# Mutating a minibinder against a Planctomycetales Hpt domain-containing protein

The target is an Hpt domain-containing protein from a Planctomycetales bacterium.

Target sequence: MNAKVDWDYAREAVGGSPELLQELVEIFFAEYPKLITGIQTSIESANLTDLRRFAHTLKGSLRYFGKTEAGKLSLALEEMGRDAQLEDAHQVFARLQSEVNALIPELTAFAESQTSDHDA

Starting binder: DDDDDDRRARLLIMLLFSLRDFYRRRRGDGDDDEDGDDLYDALEIVYAYARDNGYDAAAEAFEALLQ

Predicted structure:
């Protein structure tokens, strides 16, 4: 099992409801691009408050899918904004984007499986 | 479509309750004190979505639930 998403954890968080888990996945799809863009622009403008805020929110949203690498990178960016230590921020952000993108296929496959589950 | 919005608003509220209950139980079990802020962070994305997409009743319920 090389899944980036901890599906057992995610299912427990919604009480085993596939409908609620699909809703959460759709919310993540709707919101994560804004959070990614917010982090990027905050680093580029050295806006420490916004960097901390956007990274904090992305970290929290990723915790729903378990302890992911993207979540750890989001924490690192939040700490960089808190501590005003932006020297590695672009590199950490590039890794964050890669790790979030790696989650997307698993989330997409889940969402698609739910939309066809009633065909049986 | 308005019925879809009402259904989604209810689902958002149910999701908020489920996530809050789940993270509260993990805090109560002593499972992860380092995740105390993460509990509210996980709820925030649902709240932000409700606000961004005009699900005002869900957003208000979320605010009341957190206070």
């Amino acid at each position: 099992m090389n899944a980036k998403v901890d599906w057992d954890y995610a299912r427990e968080a919604v009480g085993g409801s596939p409908e609620l888990l699909q809703e959460l996945v759709e919310i993540f799809f709707a919101e994560y691009p804004k959070l990614i863009t917010g982090i990027q622009t905050s680093i580029e403008s050295a806006n420490l408050t916004d960097l901390r805020r956007f990274a904090h929110t992305l970290k929290g949203s990723l915790r729903y899918f378990g302890k992911t690498e993207a979540g750890k990178l989001s924490l690192a960016l939040e700490e960089m904004g808190r501590d005003a230590q932006l020297e590695d921020a672009h590199q950490v952000f590039a890794r964050l984007q890669s790790e979030v993108n790696a989650l997307i296929p698993e989330l997409t496959a889940f969402a698609e499986s739910q939309t066809s589950d009633h065909d049986a | 479509d308005d019925d879809d919005d009402d259904r989604r608003a209810r689902l958002l509220i149910m999701l908020l309750f489920s996530l809050r209950d789940f993270y509260r139980r993990r805090r109560g079990d002593g499972d992860d004190d380092e995740d105390g802020d993460d509990l509210y962070d996980a709820l925030e994305i649902v709240y932000a979505y409700a606000r961004d997409n005009g699900y005002d009743a869900a957003a208000e319920a979320f605010e009341a639930l957190l206070q």

All structures and changes in binding described here were predicted, not measured.

## 1. S18R, E44R, I45L

In the starting design, our first reference, binder Ser18 hydrogen-bonded to the backbone of target Ala13 and Gly15. On helix 2, Glu44 grazed target His56 and Thr57, and Ile45 packed against target Phe28, Glu31 and Ser61. These mutations neither helped nor hurt predicted binding, so the reference stood. Arg18 traded hydrogen bonds for packing, Arg44 found no partner, and Leu45 kept two of its neighbours, suggesting some tolerance at these sites.

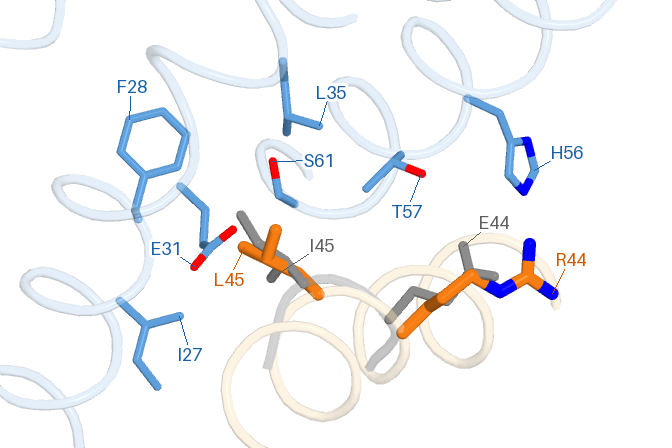
I45L and E44R near target Phe28, Glu31, Thr57 and Ser61, with old side chains gray, new ones orange and target residues blue. Here and below, any dashes link polar atoms that lie close in one sampled model; some don't hold up in repeat predictions, and the text doesn't count them.

## 2. F22M, Y23Q, D38G

Binder Phe22 lay against target Tyr9, Glu12 and Ala13, Tyr23 was marginal, and Asp38 formed a salt bridge with target Arg63. Against the reference, the mutant ranked lower for predicted binding. Met22 kept the same neighbours and Gln23 reached target Tyr64, but Gly38 made no steady contact. Losing a rigid ring or placing glycine in a helix could each have contributed.

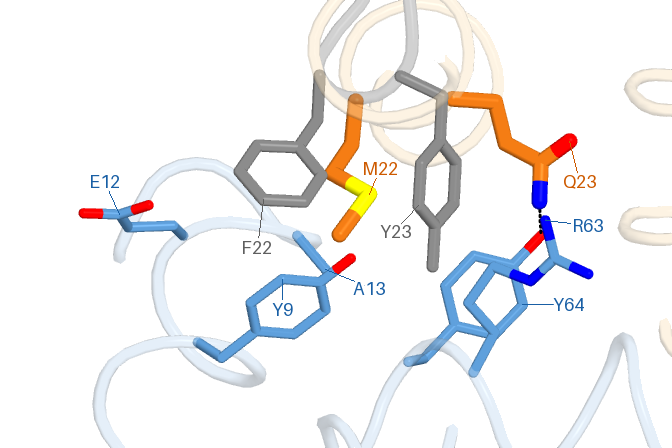
F22M and Y23Q beside target Tyr9, Glu12, Ala13 and Tyr64.

## 3. R7V, L12V, Y23A, D41F

Binder Arg7 paired with target Glu19, Leu12 touched target Ile27, and Tyr23 hardly reached across. Asp41 bonded to target His56 and Lys59. The mutations had a neutral influence on modelled binding and were dropped. Val7 and Ala23 lacked contacts, Val12 shifted to target Glu23, and Phe41 simply leaned on His56. The lost salt bridges were apparently dispensable, or were offset by new contacts from binder Leu15 and Leu39.

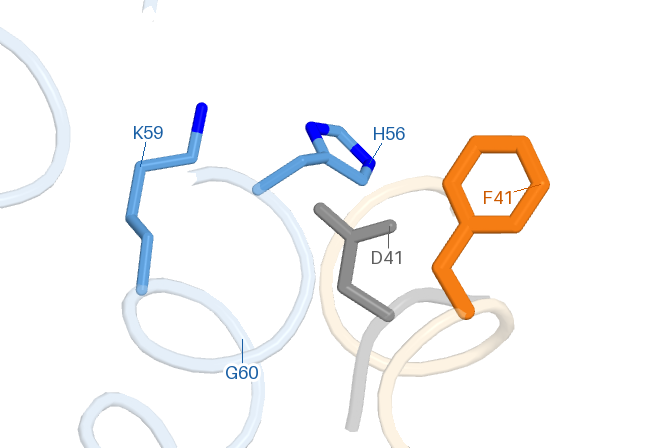
D41F beside target His56, Lys59 and Gly60.

## 4. L15A, F22P, D32T, I45G

Binder Leu15 packed against target Leu20 and Leu24, Phe22 and Ile45 anchored their respective helices, and loop residue Asp32 paired with target Arg63. Predicted affinity fell sharply, and no reliable bound structure emerged. Three large hydrophobic side chains had gone while proline and glycine entered helices, so both interface and fold may have suffered.

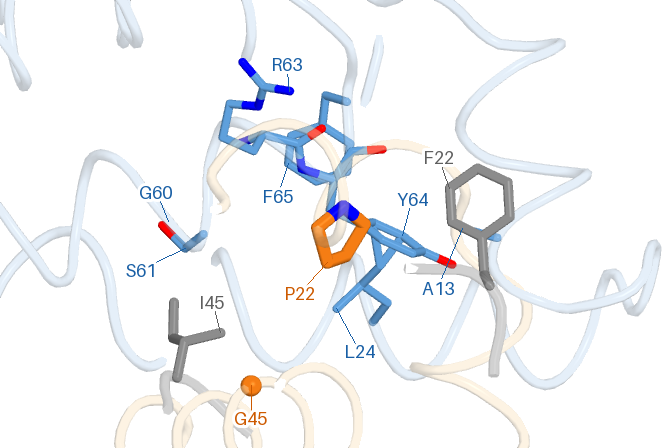
I45G and F22P, laid onto the earlier design's pose, near target Ala13, Leu24, Ser61 and Tyr64.

## 5. M14F, D35A, Y49V

Binder Met14 touched target Leu20, Asp35 had no steady partner, and Tyr49 covered target Ile27, Ala30 and Glu31. The mutations badly hurt predicted binding. The complex could not be modelled with confidence, so contacts offer no explanation, though valine may be too short to replace the ring at 49.

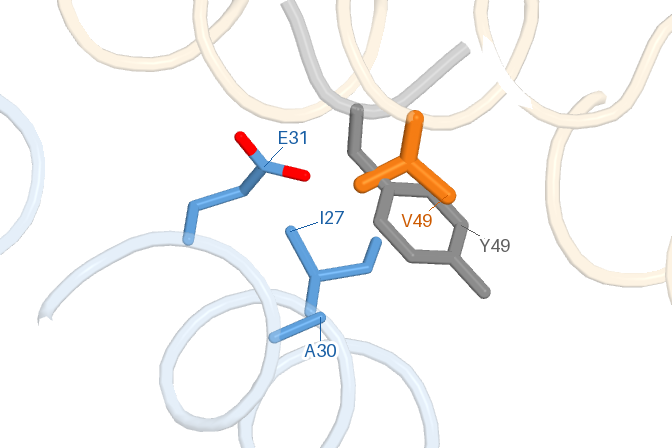
Y49V beside target Ile27, Ala30 and Glu31.

## 6. M14R, A42G

Binder Met14, on helix 1, rested on target Leu20, while Ala42 on helix 2 brushed target Gly60. This mutant ranked above the reference for predicted binding and replaced it. Arg14 kept the Leu20 contact and added a salt bridge to target Glu19, plausibly because arginine offers both a hydrocarbon stem and a charged tip. Gly42 may also have let helix 2 settle closer, since binder Leu39 now reached target Arg63 and Tyr64.

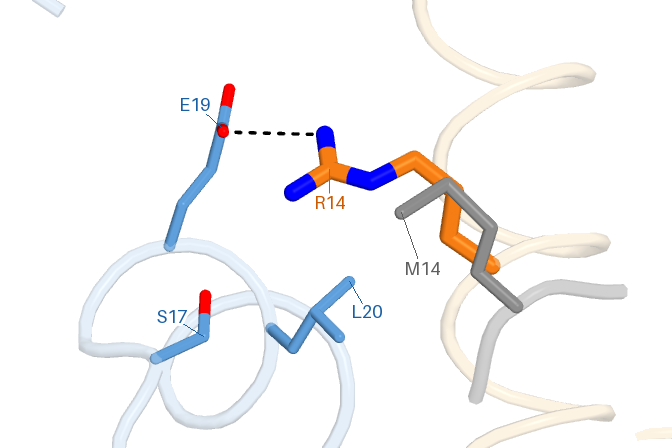
M14R beside target Ser17, Glu19 and Leu20.

## 7. R7A, S18A

Binder Arg7 paired with target Glu19, and Ser18 hydrogen-bonded to the target backbone from Ala13 to Gly15. The mutations had a neutral effect on computed binding, leaving the reference unchanged. Those polar contacts vanished, although Ala18 still packed against target Val14. They probably gained little over bonding to water, and binder Arg14 already served Glu19.

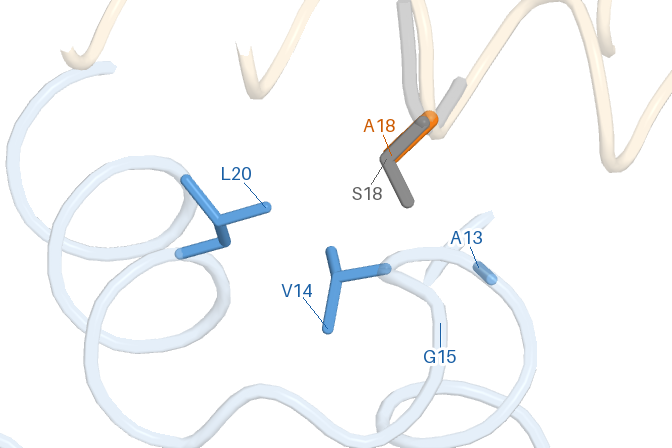
S18A beside target Ala13, Val14 and Gly15.

## 8. D38Y, D41Q, Y49H

Binder Asp38 bridged target Lys59 and Arg63, Asp41 hydrogen-bonded to target His56, and Tyr49 covered target Ile27, Ala30 and Glu31. Predicted affinity went down. Tyr38 hydrogen-bonded to Arg63, Gln41 only packed against His56, and His49 bonded to Glu31 but left Ala30. Removing two acids opposite a basic patch may have cost something, as may the smaller, more polar ring at 49.

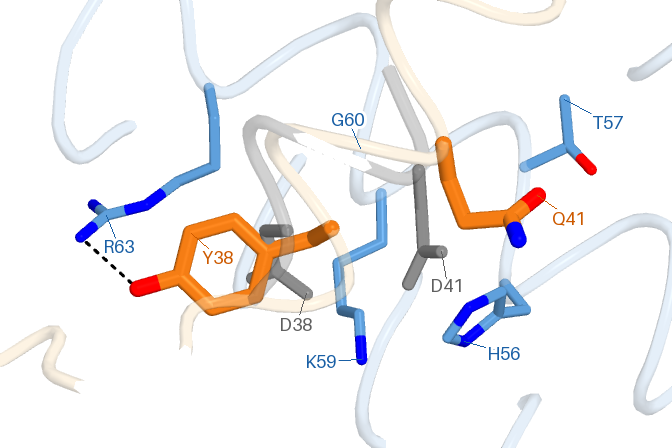
D38Y and D41Q facing target His56, Lys59 and Arg63.

## 9. S18A, D21P, R25E, D41S

Binder Ser18 and Arg25 bonded to the target backbone, the latter at Glu12. Asp21 had no partner, and Asp41 engaged target His56. The mutations hurt predicted binding. Ser41 still bonded to His56, now through its backbone, while Glu25 lost contact. S18A had been tolerated earlier, so likelier causes were a proline within helix 1 or an acid near Glu12.

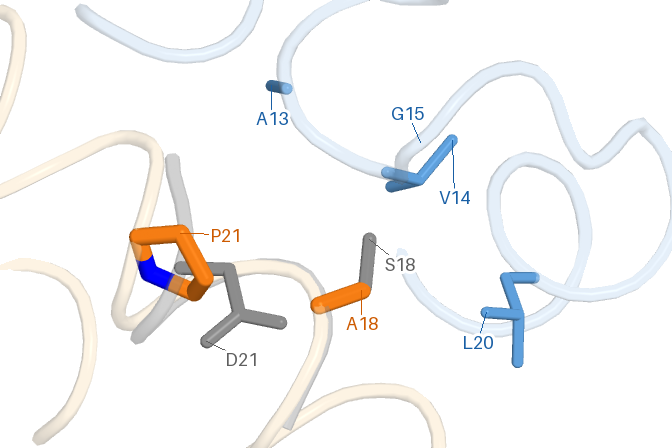
S18A and D21P near target Ala13, Val14, Gly15 and Leu20.

## 10. R20V, G36T

Neither binder Arg20 on helix 1 nor Gly36 on helix 2 touched the target steadily. The mutant ranked higher for predicted binding and became the reference. The new residues made no contacts either, so any effect was presumably indirect. Elsewhere, binder Asp35, Leu39 and Glu44 gained packing against target Arg63, Tyr9 and Thr57, respectively.

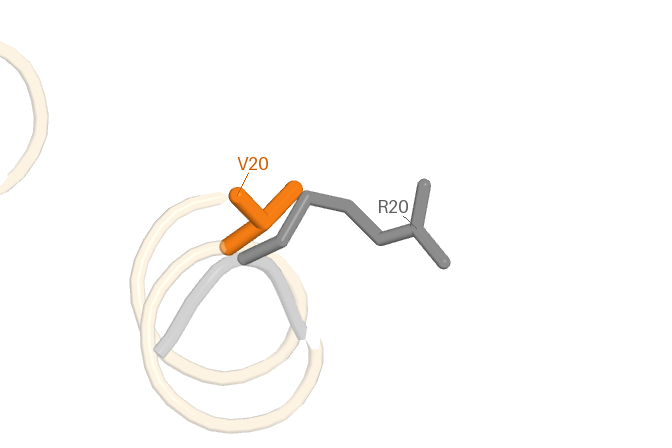
R20V, with no target residue close enough to be drawn.

## 11. L11D, F22T

Binder Leu11 now only skimmed target Leu20 and Glu23, while Phe22 still lay against target Tyr9, Glu12 and Ala13. These mutations disfavored binding in the prediction. Asp11 put a negative charge beside Glu23, and the bridge from binder Arg14 to target Glu19 disappeared. Thr22 gained backbone hydrogen bonds but packed only against Ala13. Repulsion and lost packing probably outweighed the new bonds.

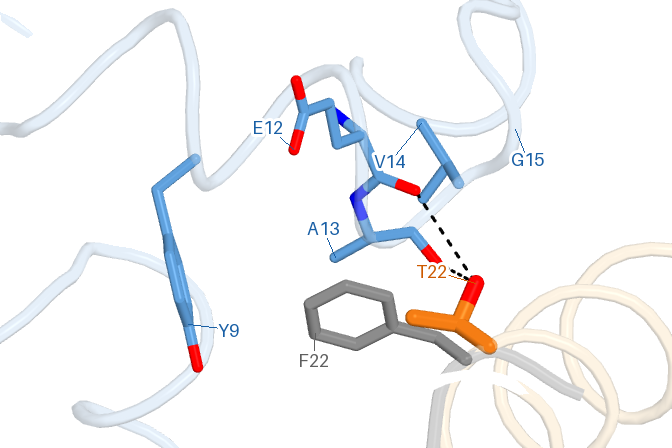
F22T beside target Tyr9, Glu12 and Ala13.

## 12. L19T, V46E, N53T

Binder Leu19 sat between target Ala13 and Tyr64, Val46 touched target Ile27, and Asn53 grazed target Glu31. Predicted affinity dropped steeply. Thr19 lost Ala13, Glu46 pressed against Ile27, and Thr53 made no contact. A likely problem was placing polar groups on hydrophobic surface, where they shed water with little in return.

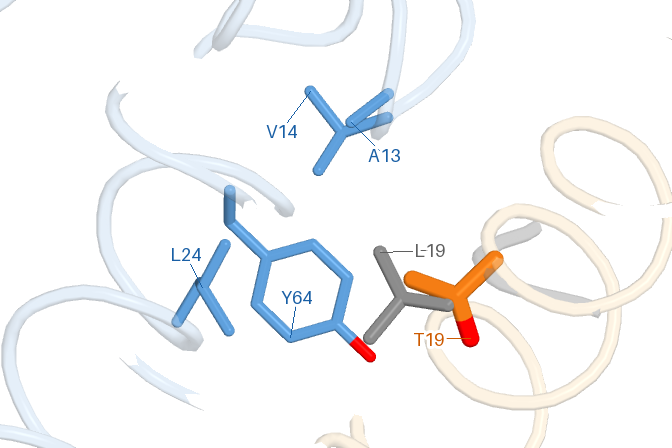
L19T among target Ala13, Val14, Leu24 and Tyr64.

## 13. L11T, D41T, Y49F

Binder Leu11 was marginal, Asp41 bonded to target His56, and Tyr49 spanned target Ile27, Ala30 and Glu31. Together the mutations helped predicted binding, giving a new reference. Thr11 hydrogen-bonded to target Glu19 and packed against target Glu23, suiting this acidic patch without the repulsion expected of aspartate. Thr41 kept the His56 bond and touched target Gly60, while Phe49 retained the hydrophobic contacts. Their individual contributions could not be separated.

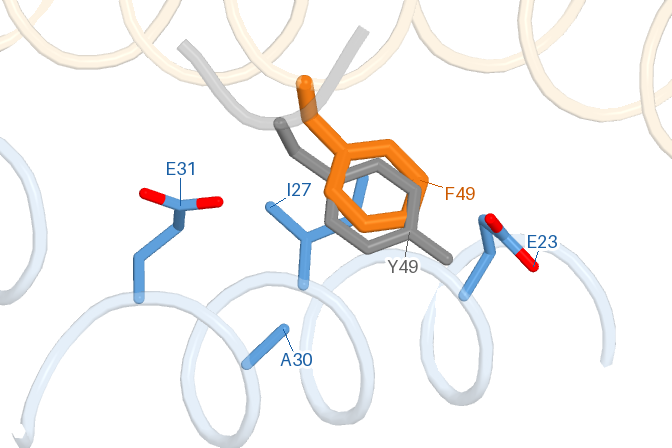
Y49F beside target Ile27, Ala30 and Glu31.

## 14. D38Y, I45V

Binder Asp38 paired with target Lys59, and Ile45 packed against target Glu31, Thr57 and Ser61. The mutant ranked about level with the reference for predicted binding and was not kept. Val45 retained only Glu31, but Tyr38 spread over target His56, Lys59, Gly60 and Arg63 and hydrogen-bonded to target Glu78. Gains and losses may have cancelled, and D38Y alone may not explain mutant 8.

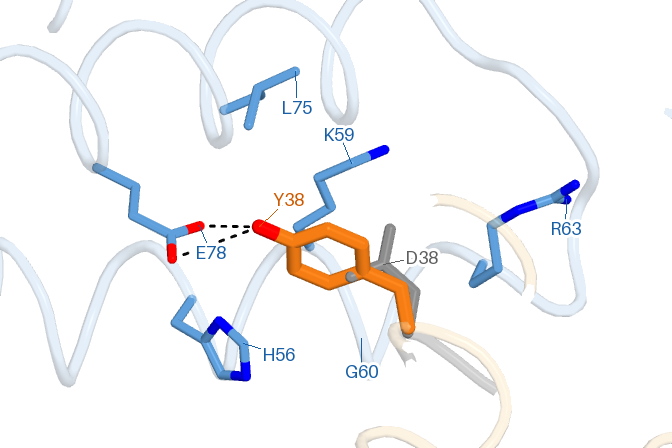
D38Y among target His56, Lys59, Arg63 and Glu78.

## 15. R8K, L12I, F22W, E34A

Binder Arg8 and Leu12 met target Glu23, Phe22 now also reached target Tyr64, and Glu34 paired with target Lys59 despite lying near target Glu78. The mutations disfavored modelled binding. Lys8, Ile12 and Trp22 kept or extended their contacts, but Ala34 lost its own, and binder Arg25 and Arg26 both released target Glu12. The bulkier tryptophan may have disturbed those bridges.

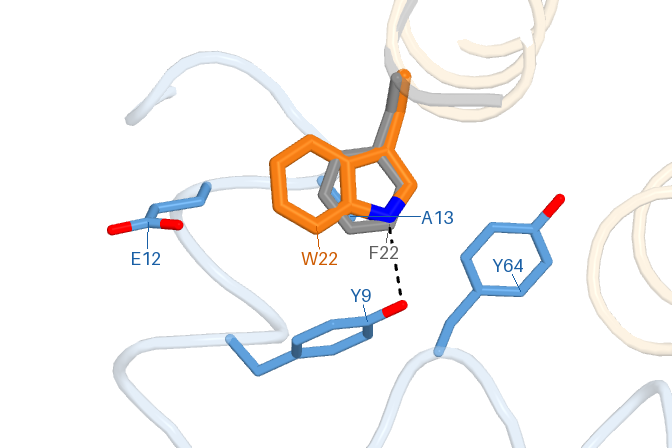
F22W beside target Tyr9, Glu12, Ala13 and Tyr64.

## 16. D6A, L43I, Y55F, F62Y

Binder Leu43 just brushed target Tyr64, while Asp6 on helix 1, Tyr55 in a loop and Phe62 on helix 3 had no steady target contacts. Predicted affinity went up, and this became the reference. Ile43 remained marginal and the others stayed clear of the target. The contacts do not explain the gain, which might reflect the binder's own fold.

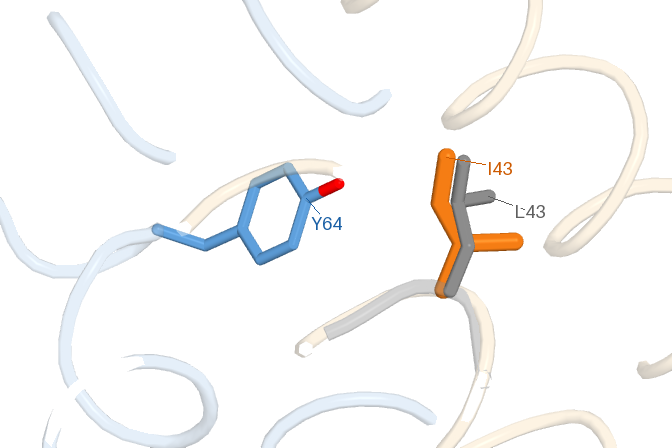
L43I near target Tyr64.

## 17. R8E, L12F, E34T, D35N

Binder Arg8 and Leu12 met target Glu23, Glu34 paired with target Lys59, and Asp35 bridged target Arg63 and Lys67. The mutations greatly hurt predicted binding. Phe12 added target Ile27, but Glu8 faced a like charge, Thr34 lost contact, and Asn35 kept only Arg63, without a salt bridge. Disrupting charge matching on both helices was the likely cause.

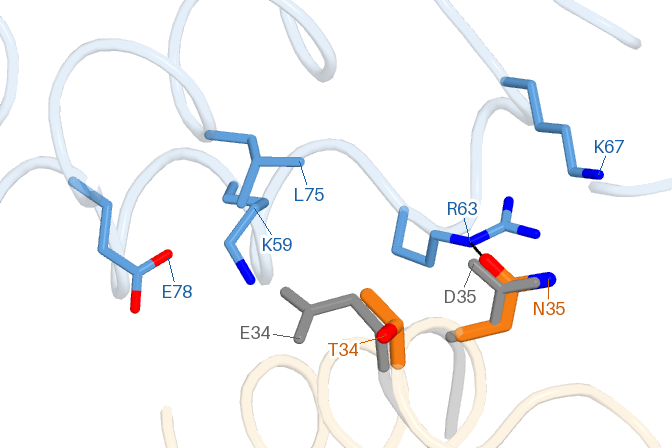
D35N and E34T near target Lys59, Arg63 and Lys67.

## What this target wants

The best design was mutant 16, which carried the mutations from 6, 10 and 13 as well. It ranked far above the start for predicted binding, with a confidently modelled interface.

Final binder: DDDDDARRARTLIRLLFSLVDFYRRRRGDGDDDEDTDDLYTGIEIVYAFARDNGFDAAAEAYEALLQ

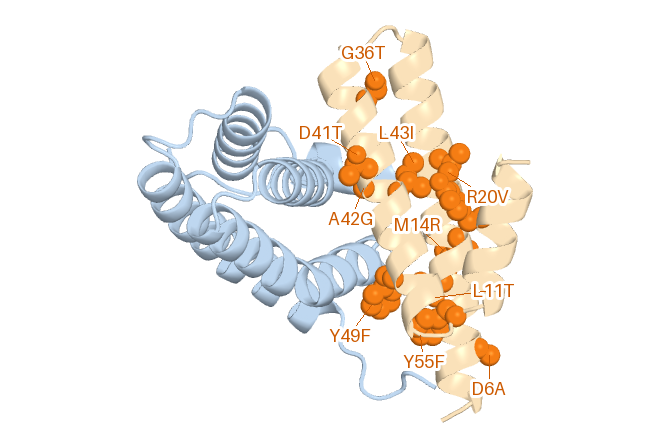
The final complex, with target pale blue, binder pale orange and side chains that differ from the start as orange spheres.

Mutations always came in groups, so preferences at single positions are inferences. The predictions favor a hydrophobic centre: binder Leu15 on target Leu20 and Leu24, Leu19 and Phe22 on target Ala13 and Tyr64, Ile45 on target Thr57 and Ser61, and Val46 and Phe49 on target Ile27. Every mutant that replaced Phe22 fared worse, whereas position 45 tolerated other aliphatic residues.

Around that centre, they favor matched charges. Binder Arg8, Arg14, Arg25 and Arg26, with the hydroxyl of Thr11, face target Glu12, Glu19 and Glu23. Binder Glu34, Asp35 and Asp38 face target Lys59, Arg63 and Lys67, and Thr41 hydrogen-bonds to target His56. Binder positions 7, 18 and 38 appear more forgiving.

The predictions argue against acids at binder positions 8, 11 and 25, removing the acids at 34 and 35, proline within helix 1, and small or polar replacements in the hydrophobic centre.